Engineer: How does a minibinder grip a surface where exposed leucines sit among charged side chains and loops? The target is a bacteriocin immunity protein from Lactobacillaceae.

Target sequence: MNQTDIDREKAKNNIKKLLQQLDQTSARPAELLDIIDVLLQVYSKLDQTKEPAVLINHLINYLRSTALKGKLHFPPAEEKIIIELEILGQKAGINGNYLGGYNDKSQFYNIFEQVPYRK

Starting binder, our first reference: GVTLEEILAAAREIDANADQDSFDLILRAAILSVQYFERLKREGRTGEFEEVFRQILRASKDPFFQRQLLRIVRQLLPDSEVEPFERLVEAS

Computed backbone of the complex, before any changes:
């Protein structure tokens, strides 16, 4: 298995774990629902992408920005998983882009897909 | 676009594979479901949400999948309209 395949499987496993952890949370703020939608979408796209680390970099930029907007605080178990994904996304070599990253949920959907927005 | 029959087929695959790790199947069915419900909403057809939700719940009894369906409805409908869907999941 080459490094790209290893990175893809690590990303998928961590997204599964994060989704399972988030499922145990009773609170449902809008920003958390948006993050869950994007996690599901990225999980689906990981099978198709040639560059899993780039996709994960964009995911983490979105997740952190959206969590900040919603003042979300992740428990330690969730934060550990997010950090593993951050390390993986840094393999894309996009230093400094975390501050200027694209924050729109639509970046994860193609023109034939519906972006699930709240009003 | 995604059709209801595609969702029902994906949902049935979850239960057909319940004796093995079905997590990938659950996520696929959830992704198709969000696409379909969002399209109904964009088309002004939220009145159809409950009947569609009932059909999908009949297609899969997996508790994690049913919780994902409920999260989709919570994303797309006002909080005041969610209670009937909560009751459907509780009754499953």

Analyst: Every structure and binding outcome here is predicted from models of the complex, and none is measured.

Engineer: Take R to G at position 67, in binder helix 4.

Analyst: R67 forms a salt bridge with target D23. Predicted affinity falls. The mutant has no reliable pose, but glycine cannot make that bridge and may loosen the helix.

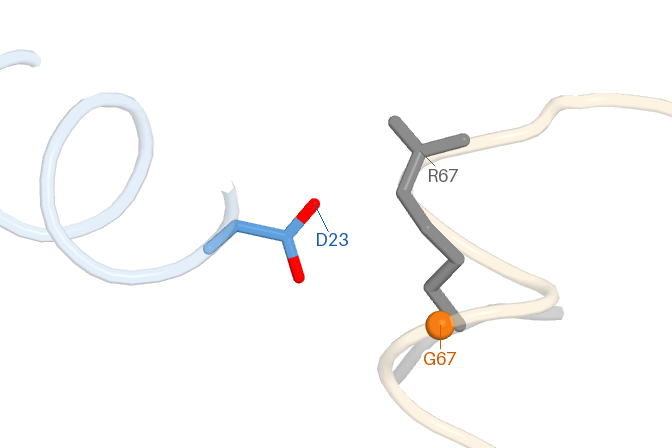
R to G at position 67 beside target D23, with the old side chain gray, the new orange and target residues blue. Dashes in these pictures mark polar contacts in a single prediction; some don't hold up in repeat predictions, and the text doesn't count them.

Engineer: And D to P at position 24, in helix 2?

Analyst: D24 rests against target Y43 and hydrogen bonds to it. The mutant is predicted to bind worse. Its placement is uncertain; proline probably sacrifices that bond and may distort the backbone.

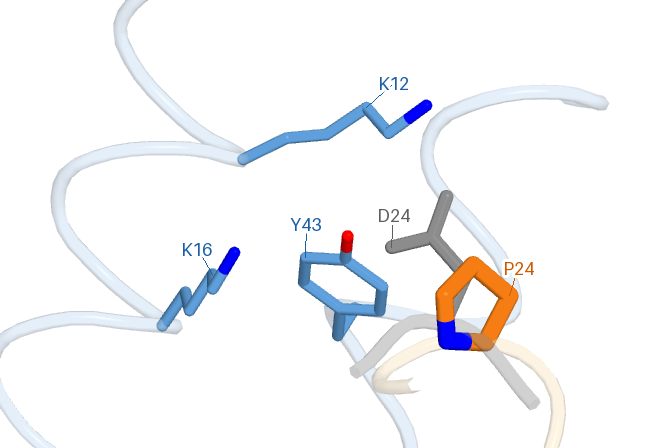
D to P at position 24, near target K12, K16 and Y43.

Engineer: What about R to K at position 71?

Analyst: From helix 4, R71 pairs with target D23, touches I36 and lies near the like-charged R28. The change is computed to be unfavorable. No dependable pose emerges, though charge alone seems insufficient: arginine's reach and forked tip may matter.

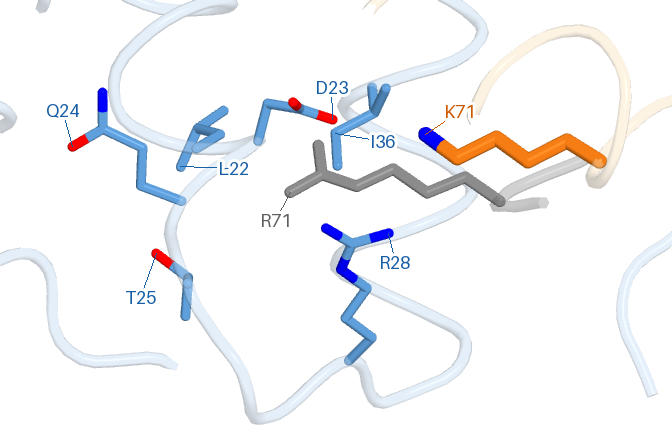
R to K at position 71, near target D23, R28 and I36.

Engineer: How does F to Y at position 23 fare?

Analyst: F23, in helix 2, lies against target K16 and Q20. Tyrosine underperforms in silico. Its contacts are unresolved, so a cost for burying the hydroxyl is only a guess.

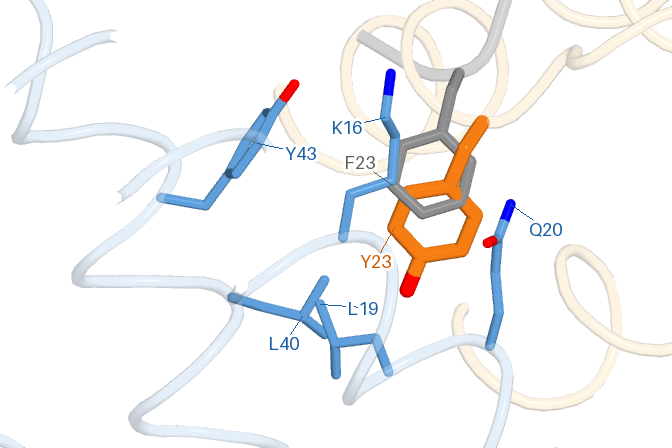
F to Y at position 23, near target K16, L19 and Q20.

Engineer: And K to D at position 41?

Analyst: K41, in helix 2, hydrogen bonds to the target's Y117 backbone and touches K119. The change is predicted to impair binding. The geometry is unclear, but aspartate is short and cannot donate that bond, a plausible cause.

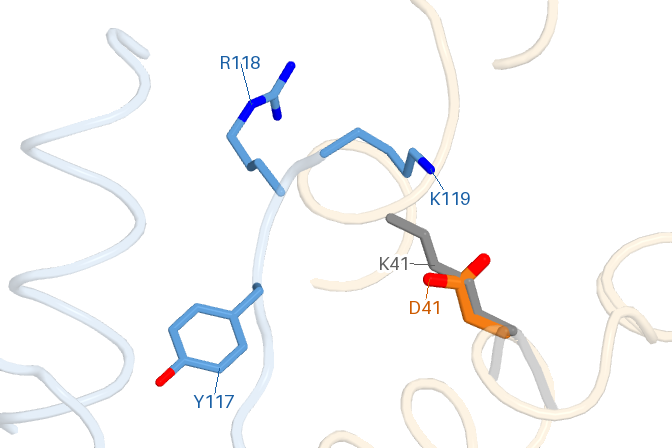
K to D at position 41, overlaid on the reference pose, with target Y117, R118 and K119.

Engineer: What does E to P at position 38 do?

Analyst: E38 lies along the target loop at Q114, V115 and P116. Predicted affinity falls. There is no trustworthy pose, but proline likely disrupts binder helix 2.

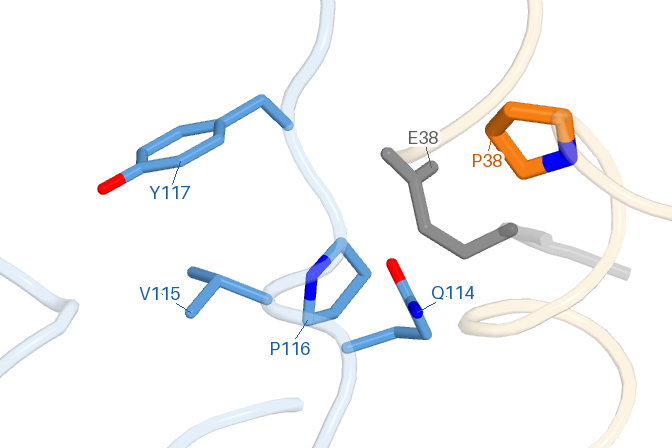
E to P at position 38, overlaid on the reference pose, with target Q114 through Y117.

Engineer: Consider Q to H at position 75, in helix 4.

Analyst: Q75 nestles against target L33 and R118, hydrogen bonding to D34, D37 and the P116 backbone. The mutant is predicted to bind worse. It cannot be placed reliably; a rigid ring may fail to reproduce glutamine's bonds.

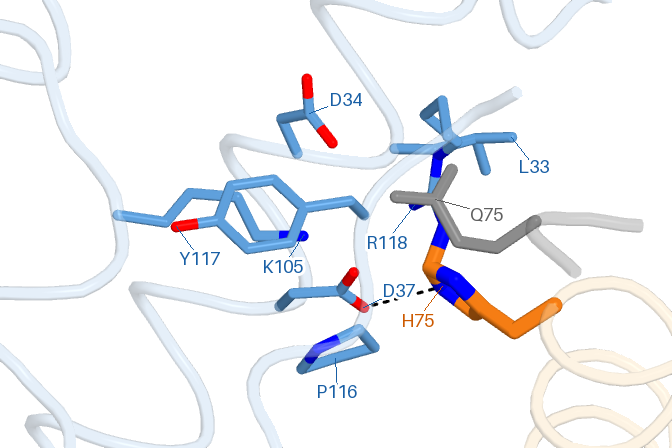
Q to H at position 75, near target L33, D34, D37, P116 and R118.

Engineer: How about D to M at position 24?

Analyst: The reference still has D24 bonded to target Y43. Methionine is computed to be unfavorable. Its contacts are uncertain, but like proline it removes the carboxylate, which may be the common cost.

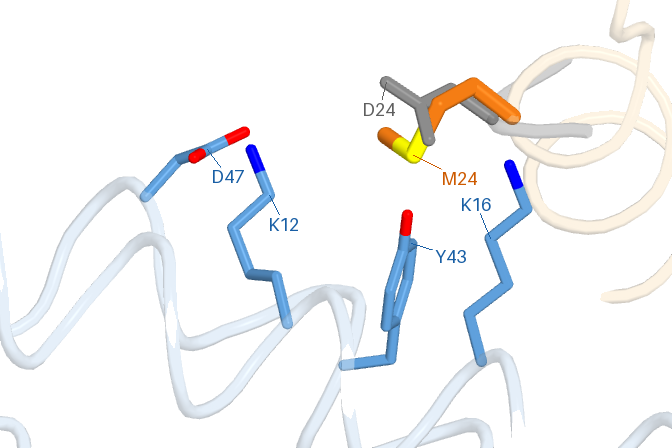
D to M at position 24, near target K12, K16, Y43 and D47.

Engineer: And R to Y at position 74?

Analyst: R74, in helix 4, sits near the positive target R28, and its backbone bonds to target R118. Predicted affinity rises sharply, making this mutant the reference. Y74 keeps the backbone bond and lies against target R28 and L33, while binder E86 gains a salt bridge to R28. The likely benefit is trading charge repulsion for aromatic packing.

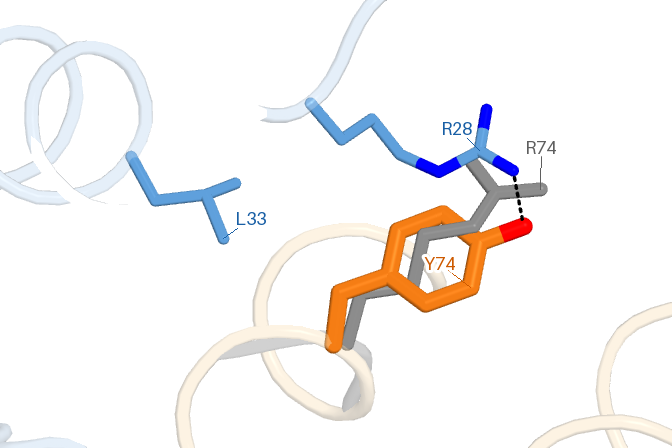
R to Y at position 74, beside target R28 and L33.

Engineer: From there, what about Q to S at position 75?

Analyst: Q75 still touches target L33 and R118 and bonds to D34, D37 and the P116 backbone. The mutant is predicted to bind far worse. Serine bonds to D37 and, backbone to backbone, to R118, but the other contacts vanish, as does binder Q35's bond to target Q114. Serine is probably too short to fill this site.

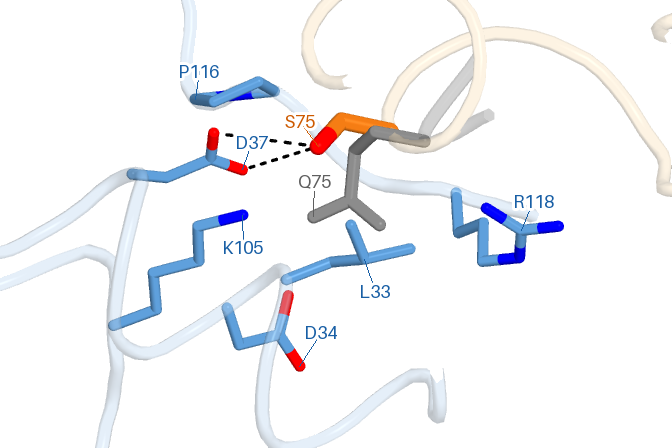
Q to S at position 75, near target L33, D34, D37, P116 and R118.

Engineer: And K to L at position 41?

Analyst: K41 donates its hydrogen bond to the target's Y117 backbone. Leucine underperforms in silico. It touches target K119, but that bond is gone, along with binder Q35's bond to target Q114, despite some new contacts elsewhere. As with aspartate, the missing donor may explain it.

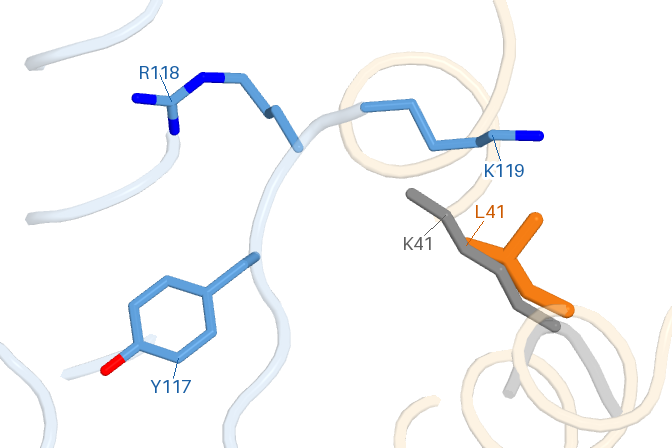
K to L at position 41, beside target Y117, R118 and K119.

Engineer: What happens with D to Y at position 24?

Analyst: In this reference, D24 pairs with target K16 as well as bonding to Y43. Predicted affinity falls steeply. No credible pose results, but all three replacements suggest that a small acid suits this lysine-flanked spot.

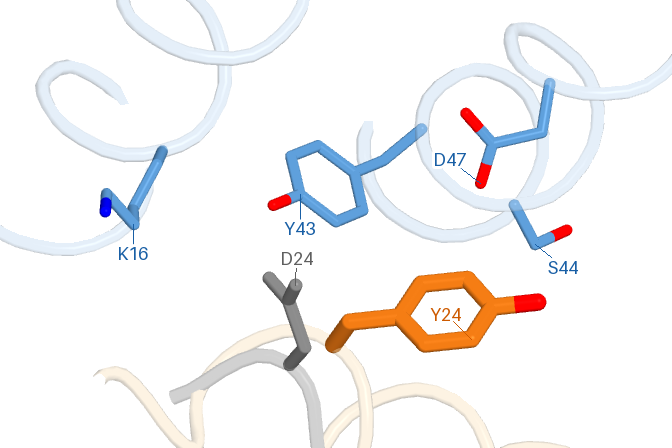
D to Y at position 24, near target K16, Y43, S44 and D47.

Engineer: How does E to V at position 38 fare?

Analyst: E38 still lies along target Q114, V115 and P116. The change is predicted to improve binding greatly, and it joins Y74 in the reference. Valine touches the same three residues, probably covering this largely nonpolar patch without the cost of burying a charge. Elsewhere, binder D21 replaces D24 as the partner of target K16, and binder K41 gains a bond to the target's R118 backbone.

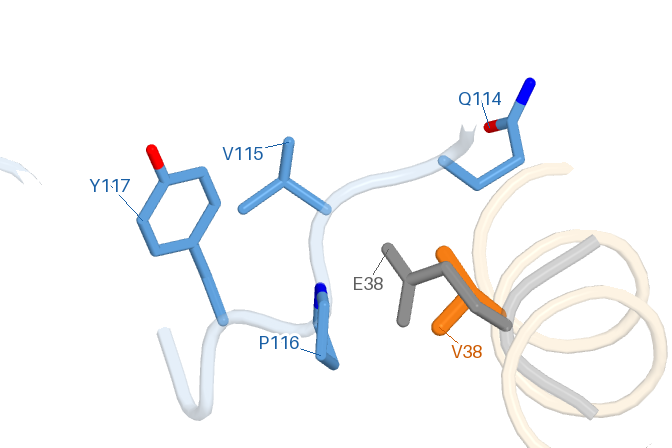
E to V at position 38, beside target Q114 through Y117.

Engineer: And L to V at position 27?

Analyst: L27, in helix 2, contacts target L40 and Y43. The mutant outperforms in silico and becomes the reference. Valine keeps both contacts, while binder D24 gains a salt bridge to target K12 and binder I31 meets target Q41. A smaller side chain may let the helix settle more snugly.

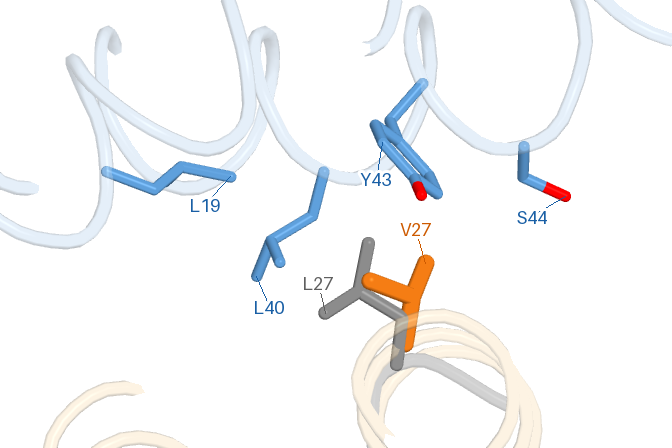
L to V at position 27, near target L19, L40, Y43 and S44.

Engineer: What about D to Y at position 79, in helix 5?

Analyst: D79 forms a salt bridge with target R28. Predicted affinity is about the same, so the reference stays. Tyrosine bonds to the R28 backbone instead, perhaps an even exchange.

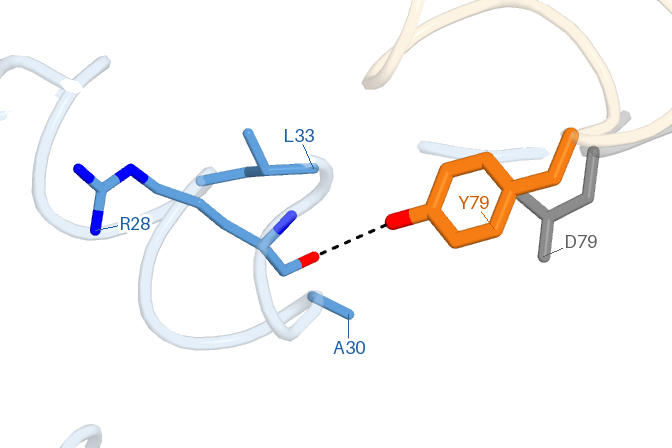
D to Y at position 79, near target R28, A30 and L33.

Engineer: Consider F to Y at position 64.

Analyst: F64, in helix 4, touches target L19 and D23. The change is computed to be roughly neutral and is not kept. Tyrosine retains D23 but loses L19, which suggests that this particular contact is dispensable.

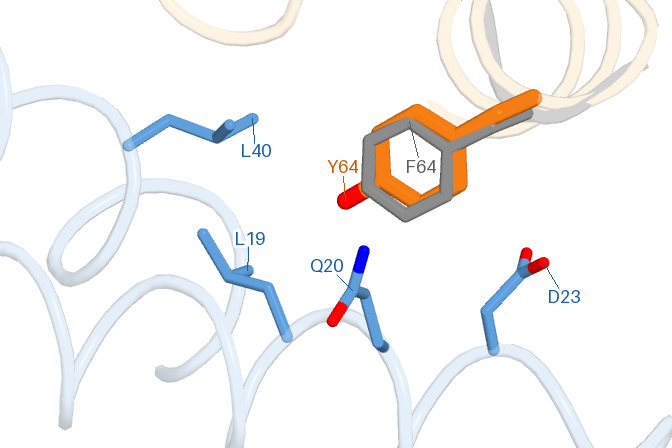
F to Y at position 64, near target L19, Q20, D23 and L40.

Engineer: And R to Y at position 42?

Analyst: R42, in helix 2, hydrogen bonds to target Q114. Predicted binding is essentially unchanged, and the reference stands. Tyrosine leans on Q114 and bonds to the target's V115 backbone, plausibly replacing what is lost. As in the previous two mutants, binder Q75 swaps its bond to target K105 for bonds to D34 and D37.

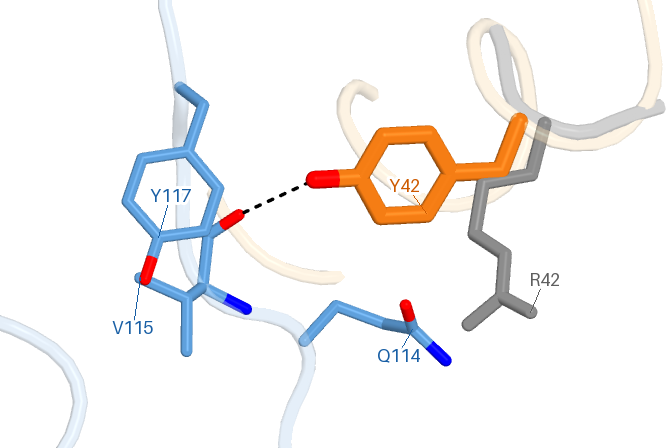
R to Y at position 42, beside target Q114, V115 and Y117.

Engineer: Which design ranks best overall?

Analyst: The one combining R to Y at position 74, E to V at position 38 and L to V at position 27. It is predicted to bind far better than the start, with a confidently modeled interface.

Final binder: GVTLEEILAAAREIDANADQDSFDLIVRAAILSVQYFVRLKREGRTGEFEEVFRQILRASKDPFFQRQLLRIVYQLLPDSEVEPFERLVEAS

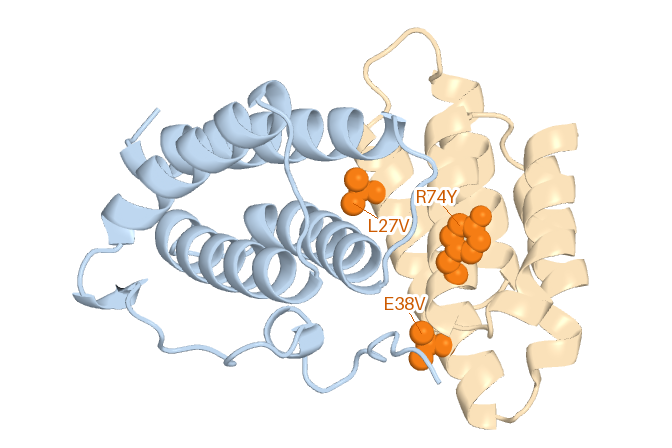
The final complex, with the target pale blue, the binder pale orange and side chains that differ from the start as orange spheres.

Engineer: So what does this target want from a binder?

Analyst: The predictions favor two helices that combine nonpolar packing with precise polar anchors. On helix 2, they favor compact hydrophobic side chains at position 27, against target L40 and Y43, and at 38, against the target loop around P116. Flanking these, they prefer phenylalanine at 23, a small acid at 24 for target Y43 and the nearby lysines, and a long hydrogen bond donor at 41 for the loop backbone.

On helix 4, they favor arginines at 67 and 71 for target D23, an uncharged aromatic at 74 against target R28 and L33, and glutamine at 75 among several polar partners. Binder positions 42, 64 and 79 accept tyrosine without clear gain.

They argue against a positive charge facing target R28, an acid over target P116, proline or glycine at the helical contacts tried, and even modest changes at binder positions 23 and 71.